# Designing a minibinder for a Catellatospora DUF2958 protein

A tyrosine stands out at this site on the DUF2958 domain-containing protein from Catellatospora. Set in a strand, it offers both a ring to pack against and backbone groups for hydrogen bonds.

Target sequence: MYEVNRPRRGHDFLPTPDRLLTVPAIYTQETVDTVDKVVHLHYFAAAGDWWITELDPQTLLAFGYVRLAAMPECAEWGYIPLDELEAAIDGLGCPVERDLHWQPTAFGQIPDAR

Starting 63-residue minibinder: RRDPSEQVREFFERARDKLEKDPSLTEKEFGGIRFFASLYAKKAGGAPFLEELEELYRRRFPR

Predicted structure:
Amino acid sequence: MYEVNRPRRGHDFLPTPDRLLTVPAIYTQETVDTVDKVVHLHYFAAAGDWWITELDPQTLLAFGYVRLAAMPECAEWGYIPLDELEAAIDGLGCPVERDLHWQPTAFGQIPDAR
Amino acid sequence: RRDPSEQVREFFERARDKLEKDPSLTEKEFGGIRFFASLYAKKAGGAPFLEELEELYRRRFPR
Repeated sequence: MYEVNRPRRGHDFLPTPDRLLTVPAIYTQETVDTVDKVVHLHYFAAAGDWWITELDPQTLLAFGYVRLAAMPECAEWGYIPLDELEAAIDGLGCPVERDLHWQPTAFGQIPDAR
Repeated sequence: RRDPSEQVREFFERARDKLEKDPSLTEKEFGGIRFFASLYAKKAGGAPFLEELEELYRRRFPR
């Protein structure tokens, strides 16, 4: 993927290819109970959080839990286009950050995702 | 599981309702909603919905 905001972010938006390959393919976790779904990547901005459980590495379409700070009651599971997320800049010129120290964590064990 | 275009439509419906029905929503909070909306404008057919959201913004927060 070509990154447009890497200089602003100061780190790569995607993890290493080896780490990307550990993320389950999109559409493969539907039968896994929600609390047991493993979040492999976490992205964040002032506007919200994206917790990733599935990814298509060819299209960069992900699936996960989305929480918007302005409408936290509407947090939901949904599609997350990582290429669009990488390119996004908020009103202060800040890009979305990758949580660089994220460890794979079961969704039910993430206190801030509730 | 919803398809991506259905997810986009449902998000914009919730955003519209929030703008119309929540008098406490600040302009800064709307900015966050606009940021999220922009993530879907190109790929999931969200551009017409984004235009509607901008019109609601101007009505709610006139200059």

That tyrosine is target Tyr79. The binder's opening loop and first helix lie along it and nearby glutamates, while the second helix covers a hydrophobic patch around target Trp50. All structures and binding outcomes here are computed by a model rather than measured.

Each step makes replacements in the working design, the best binder so far, and is judged against it.

## Step 1: Arg2Lys + Phe36Tyr

Binder Arg2 forms a salt bridge with target Glu76 and hydrogen bonds with Trp77 and Tyr79. On the binder's second helix, Phe36 meets target Ala47, Gly48, Trp50, Val66 and Leu68. What do these conservative replacements do?

Prediction: Modelled affinity rises, and this becomes the working design. Lys2 keeps target Glu76 and Tyr79, while Tyr36 touches only Val66 and Leu68. The reduced contacts do not explain the gain.

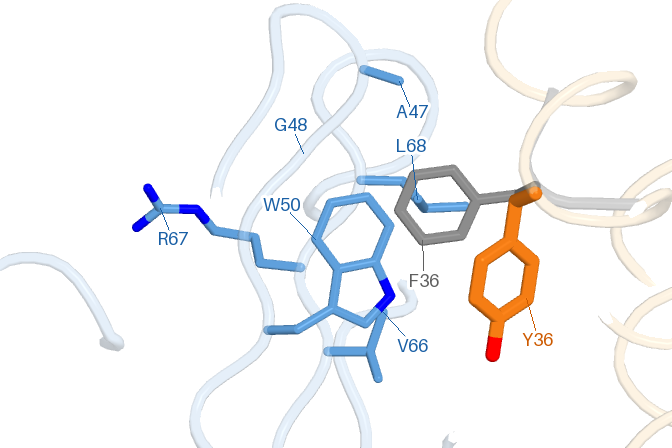
Phe36Tyr near target Trp50, Val66 and Leu68, with the old side chain gray, the new one orange and target residues blue. The close-ups each come from a single predicted structure, whose polar contacts are dashed; some don't hold up in repeat predictions, and the text doesn't count them.

## Step 2: Pro4Phe + Gln7Asn + Tyr36Trp

On the binder's first helix, Pro4 rests on target Tyr79 and Gln7 hydrogen-bonds to its backbone. Binder Tyr36 touches target Val66 and Leu68. How do larger rings and a shorter amide fare?

Prediction: The variant scores above the working design and takes its place. Phe4 spans target Leu61, Tyr79 and Pro81, Asn7 keeps the hydrogen bond, and Trp36 adds target Trp50, Ile80 and Leu85. Broader hydrophobic burial probably helps, though no replacement can be credited alone.

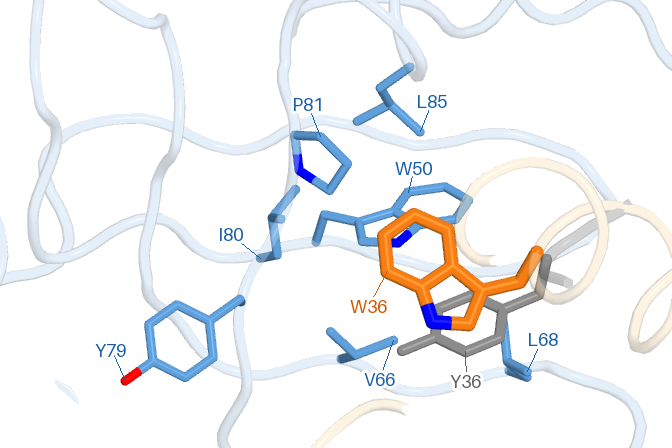
Tyr36Trp among target Trp50, Val66, Leu68, Ile80 and Leu85.

## Step 3: Lys2Gly + Arg14Gln + Leu39Trp

Binder Lys2 and first-helix Arg14 pair with target Glu76, while second-helix Leu39 lies against target Glu84, Leu85 and Ala88. What follows from less charge and more bulk?

Prediction: Computed affinity falls sharply, and the model cannot place the binder reliably. Lost salt bridges or crowding against the target helix could be responsible.

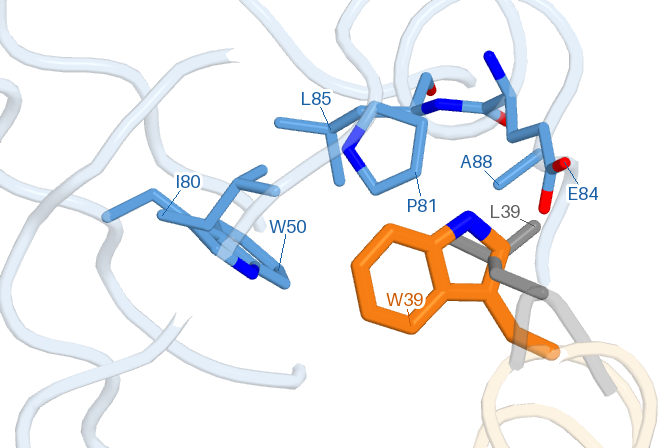
Leu39Trp beside target Glu84, Leu85 and Ala88.

## Step 4: Glu29Asp + Tyr40Asn

On the binder's second helix, Glu29 grazes target Ala70 and Tyr40 hydrogen-bonds to the backbone of target Tyr79. What if both are shortened?

Prediction: The pair is predicted to impair binding greatly. Asp29 settles against target Ala70, but Asn40 scarcely reaches Tyr79, and binder Lys2 loses its salt bridge. Asparagine is probably too short for the backbone bond.

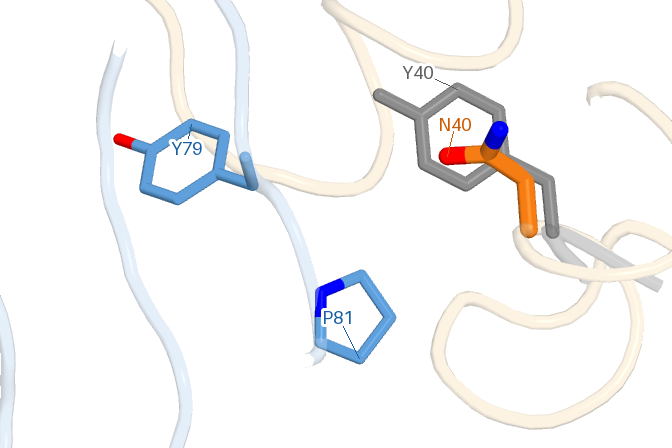
Tyr40Asn near target Tyr79 and Pro81.

## Step 5: Asn7Asp + Glu29Tyr + Leu39Ile

Binder Asn7 bonds to target Tyr79, Glu29 skims target Ala70, and Leu39 meets the target helix around Leu85. How does the site receive an acid, a ring and a different branch?

Prediction: The variant scores far below the working design. Asp7 lacks the hydrogen bond, Tyr29 meets target Met71, and Ile39 adds target Pro81. Binder Lys2 also loses its salt bridge. The polar losses may outweigh the new packing.

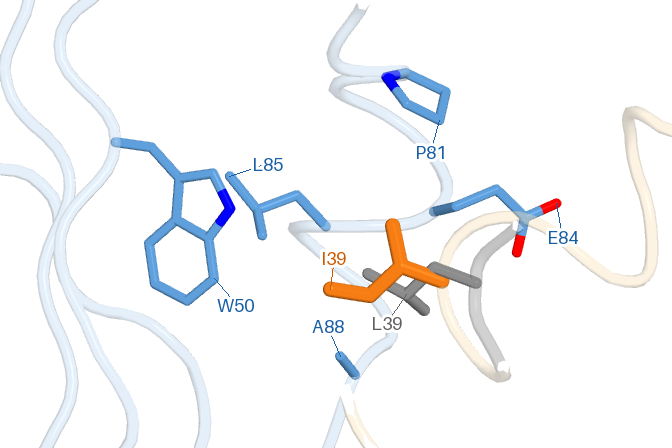
Leu39Ile with target Trp50, Pro81, Glu84 and Leu85.

## Step 6: Arg1Leu + Lys2Leu + Phe11Arg

In the binder's opening loop, Arg1 pairs with target Glu30 and Glu54, and Lys2 with target Glu76. First-helix Phe11 covers target Leu68 and Met71. Can charged and hydrophobic positions trade character?

Prediction: By the model, this variant is far less likely to bind, and no dependable pose emerges. Leucines cannot form salt bridges, and arginine probably suits the hydrophobic surface poorly.

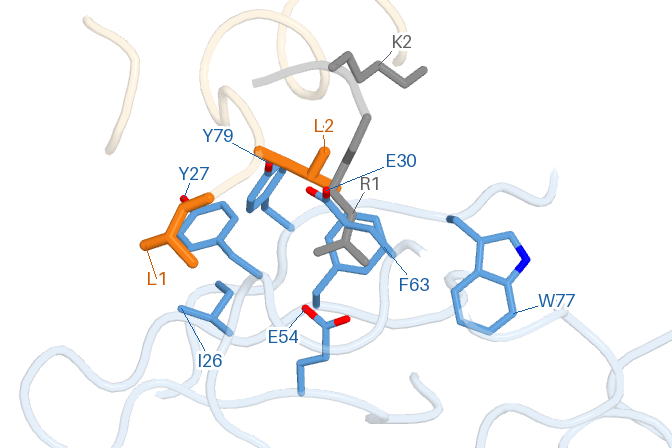
Arg1Leu + Lys2Leu, laid onto the working design's pose, near target Glu30, Glu54 and Tyr79.

## Step 7: Arg14Met + Lys18Glu

Along the binder's first helix, Arg14 touches target Cys74 and pairs with Glu76, while Lys18 touches target Met71 and pairs with Glu73. What if one charge is removed and the other reversed?

Prediction: Expected affinity decreases steeply. Met14 and Glu18 retain the packing but lose the salt bridges, and binder Lys2 lets go of target Glu76. This acidic stretch appears to prefer positive partners.

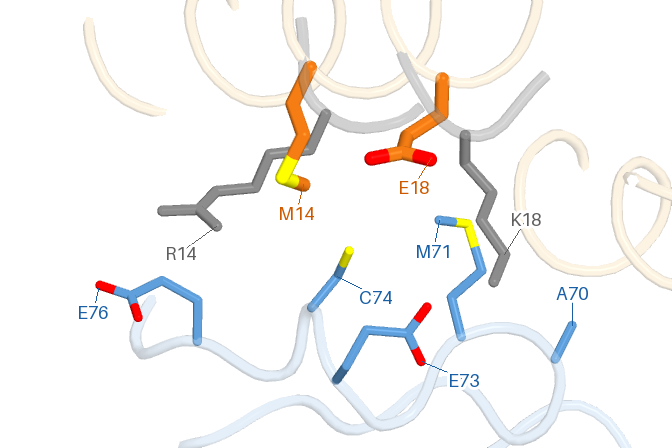
Arg14Met + Lys18Glu facing target Met71, Glu73, Cys74 and Glu76.

## Step 8: Phe4Leu + Ala15Asp + Lys18Ser

Binder Phe4 covers target Leu61, Tyr79 and Pro81, Ala15 brushes target Met71, and Lys18 pairs with target Glu73. How does this reworked first helix do?

Prediction: It scores far below the working design, with no trustworthy placement. The missing ring and a more negative helix facing an acidic surface are both plausible causes.

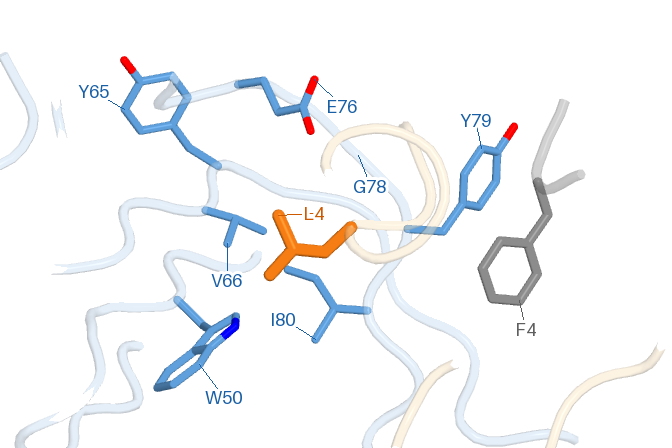
Phe4Leu, overlaid on the working design's pose, with target Gly78, Tyr79 and Ile80.

## Step 9: Leu39Ile

The working design still dates from step 2, with Leu39 against target Glu84, Leu85 and Ala88. What does isoleucine do by itself?

Prediction: Modelled affinity increases greatly, and Ile39 is carried forward. It keeps those neighbors and adds target Pro81, while binder Tyr40 now leans on target Tyr79. Branching nearer the backbone seems to fit better, a benefit apparently masked by the other replacements in step 5.

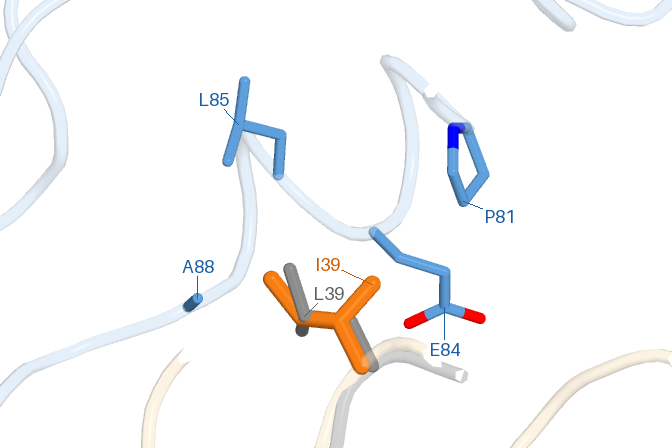
Leu39Ile against target Pro81, Glu84, Leu85 and Ala88.

## Step 10: Trp36Tyr

Binder Trp36 sits among target Trp50, Val66, Leu68, Ile80 and Leu85. What happens when tyrosine returns?

Prediction: Computed affinity falls a long way. Tyr36 misses target Ile80 and Leu85, and neighboring binder Phe35 loses target Trp50. The larger indole ring probably fills this patch more completely.

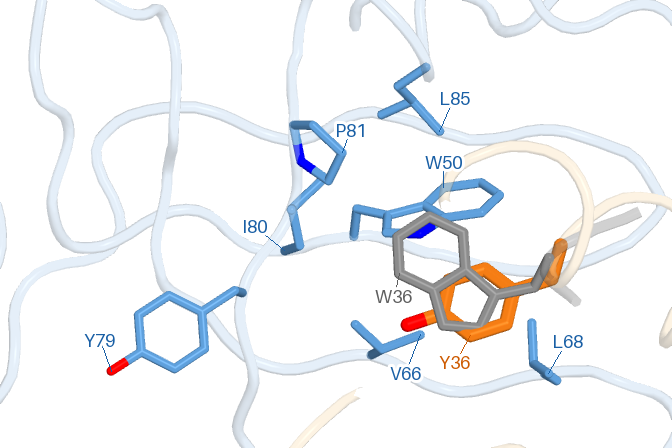
Trp36Tyr among target Trp50, Val66, Leu68, Ile80 and Leu85.

## Step 11: Leu25Met

Leu25, in the loop between the binder's helices, only grazes target Ala70. Does a flexible, unbranched side chain make a difference?

Prediction: The replacement is predicted to impair binding. Met25 makes the same faint contact, so the interface offers no explanation.

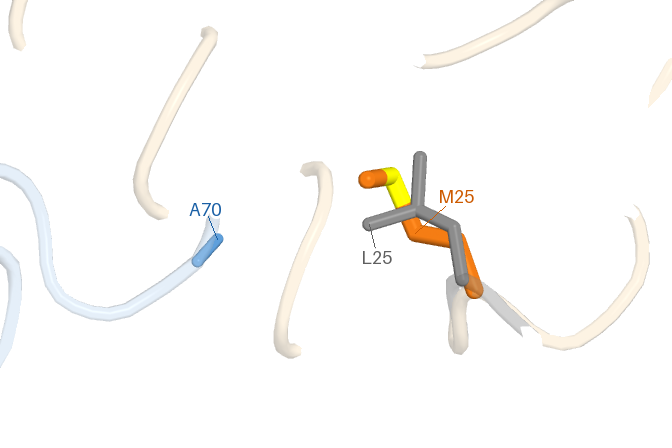
Leu25Met near target Ala70.

## Step 12: Arg1Met + Tyr40Met + Lys42Tyr

Binder Arg1 pairs with target Glu30 and Glu54, Tyr40 bonds to target Tyr79, and second-helix Lys42 pairs with target Glu84. How do less polar side chains compare?

Prediction: They score far below the working design. Met1 touches target Tyr27 and Glu30, and Tyr42 touches target Glu84, but the salt bridges vanish and Met40 finds no lasting partner. Packing seems a poor substitute for these polar links.

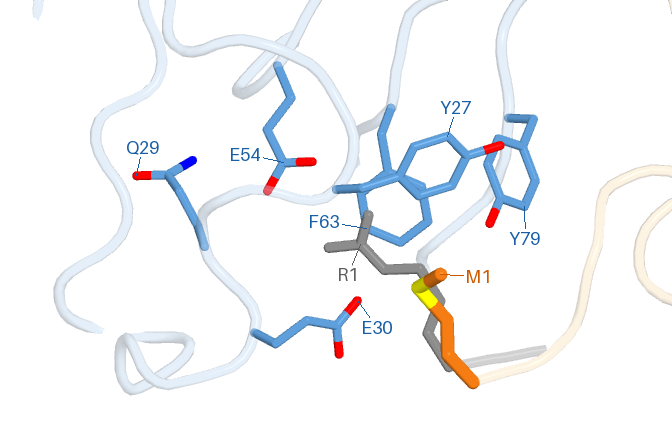
Arg1Met near target Tyr27, Glu30, Glu54 and Phe63.

## Step 13: Arg1Trp

Besides pairing with glutamates, binder Arg1 rests on target Phe63 and lies near the like charge of target Lys37. What does a large neutral ring do here?

Prediction: The model finds binding far less likely and settles on no clear pose. This lone replacement suggests that arginine's salt bridges outweigh any repulsion from target Lys37.

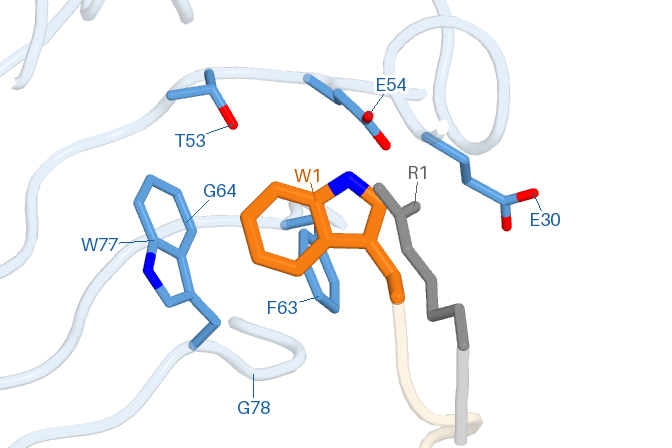
Arg1Trp, laid onto the working design's pose, near target Glu30, Glu54 and Phe63.

## Step 14: Asn7Asp

Binder Asn7 touches target Tyr79 and hydrogen-bonds to its backbone. What about an acid of similar shape?

Prediction: Expected affinity is essentially unchanged, and the working design keeps Asn7. Asp7 preserves these contacts, although binder Arg14 loses its bridge to target Glu76. The drop in step 5 may therefore reflect Glu29Tyr or the combination.

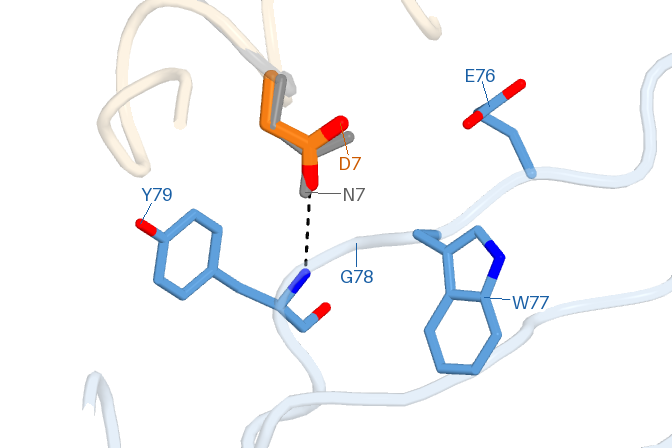
Asn7Asp beside target Glu76, Gly78 and Tyr79.

## Step 15: Arg1Leu + Ile39Ala + Lys42Ala

Binder Arg1 pairs with target Glu30 and Glu54, while Ile39 and Lys42 engage the target helix around Glu84. What comes of smaller, nonpolar side chains?

Prediction: Modelled affinity decreases sharply, leaving the binder's position uncertain. Lost salt bridges and reduced packing probably both contribute.

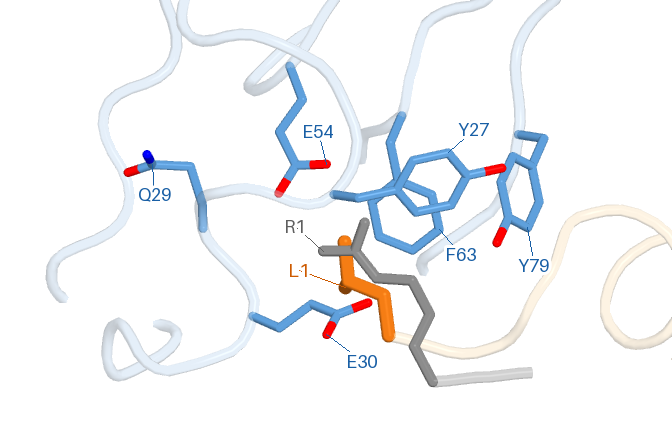
Arg1Leu, overlaid on the working design's pose, with target Glu30, Glu54 and Phe63.

## Step 16: Phe4Lys + Lys18Val

Binder Phe4 lies across target Leu61, Tyr79 and Pro81, and Lys18 pairs with target Glu73. What if the positive charge moves to the start of the helix?

Prediction: Binding is far less likely, by the model, and no reliable pose is found. Lysine presumably covers hydrophobic surface poorly, and valine cannot pair with glutamate.

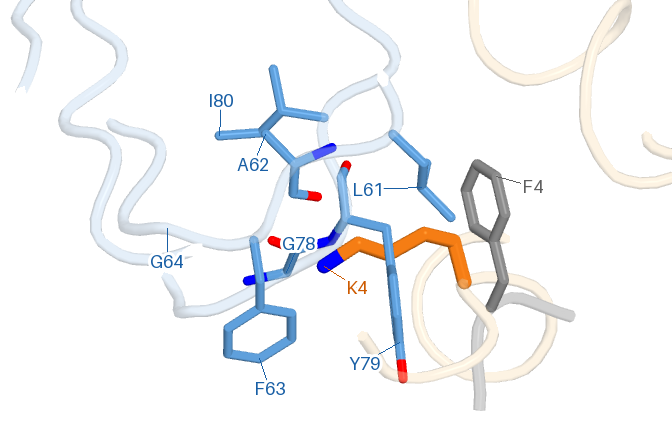
Phe4Lys, laid onto the working design's pose, near target Leu61, Phe63 and Tyr79.

## Step 17: Arg1Phe + Trp36Tyr

Binder Arg1 bridges to target Glu30 and Glu54, and Trp36 reaches from target Leu68 to Leu85. How do these aromatic replacements behave together?

Prediction: Computed affinity falls steeply. Phe1 touches target Glu30 without a salt bridge, and Tyr36 again misses target Ile80 and Leu85. Steps 10 and 13 suggest that both changes are costly.

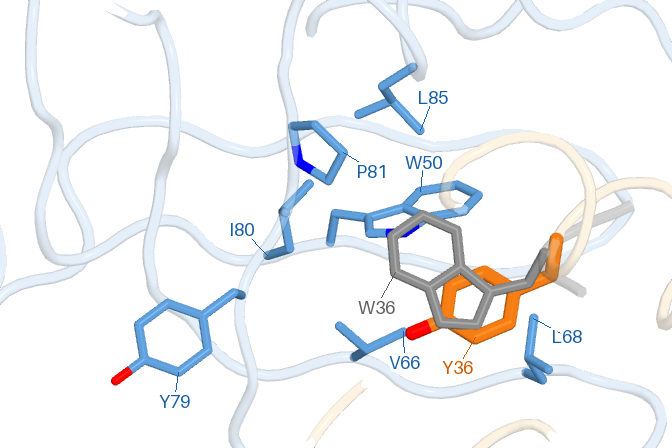
Trp36Tyr with target Trp50, Leu68, Ile80 and Leu85.

## Step 18: Asp3Glu + Asn7His + Ile39Leu

Asp3 in the binder's opening loop skims target Tyr79, Asn7 bonds to that residue's backbone, and Ile39 meets target Pro81, Glu84, Leu85 and Ala88. What do these changes of shape bring?

Prediction: The variant scores far below the working design. Glu3 stays peripheral, His7 lacks the hydrogen bond, and Leu39 misses target Pro81 and Ala88. Step 9 suggests that leucine accounts for some of the loss.

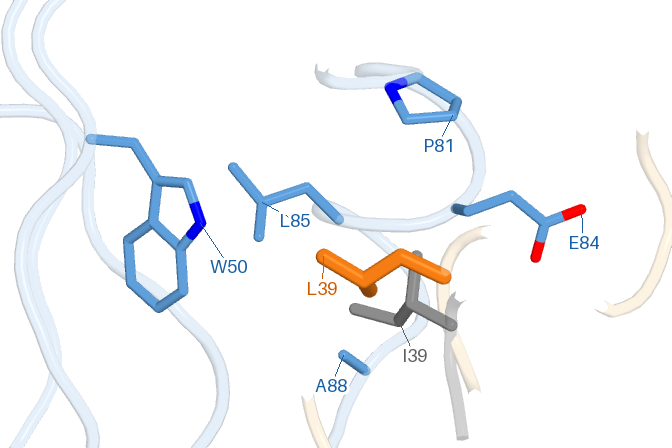
Ile39Leu beside target Pro81, Glu84, Leu85 and Ala88.

## What the target wants

The best design comes from step 9. It carries Arg2Lys + Pro4Phe + Gln7Asn + Phe36Trp + Leu39Ile, and its predicted binding is far better than the starting design's.

Final sequence: RKDFSENVREFFERARDKLEKDPSLTEKEFGGIRFWASIYAKKAGGAPFLEELEELYRRRFPR

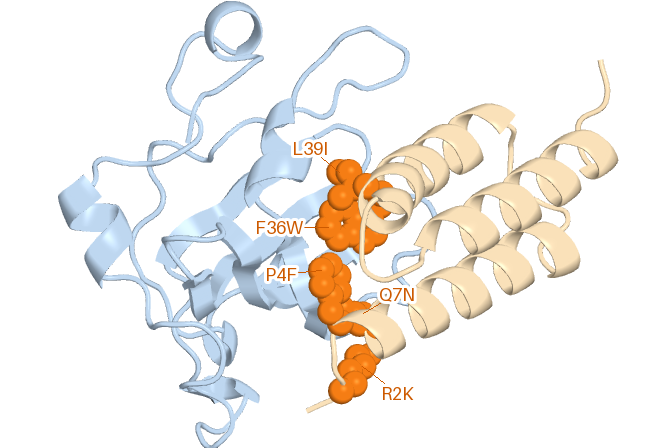
The whole final complex, with the target pale blue, the binder pale orange and side chains that differ from the start as orange spheres.

The predictions favor a closely fitted hydrophobic center. The clearest preferences are for tryptophan over tyrosine at binder position 36, reaching target Ile80 and Leu85, and for isoleucine over leucine at 39, reaching target Pro81. Binder Phe4, Phe11 and Phe35 extend this surface, though Phe4 and Phe11 change only in combinations and Phe35 is untested.

At target Tyr79, the model favors side chains that can hydrogen-bond to the backbone: asparagine or aspartate at binder position 7 and, judging from combined replacements, tyrosine at 40.

Around the rim, it favors positive charge. Binder Arg1, facing target Glu30 and Glu54, has the firmest support. Binder Lys2 and Arg14 meet target Glu76, Lys18 meets target Glu73, and Lys42 and Lys43 meet target Glu84, although step 14 suggests that not every bridge is essential. By these predictions, a designer should avoid stripping or reversing the rim charges, putting charge on the hydrophobic contacts, and shrinking binder Trp36 or Tyr40.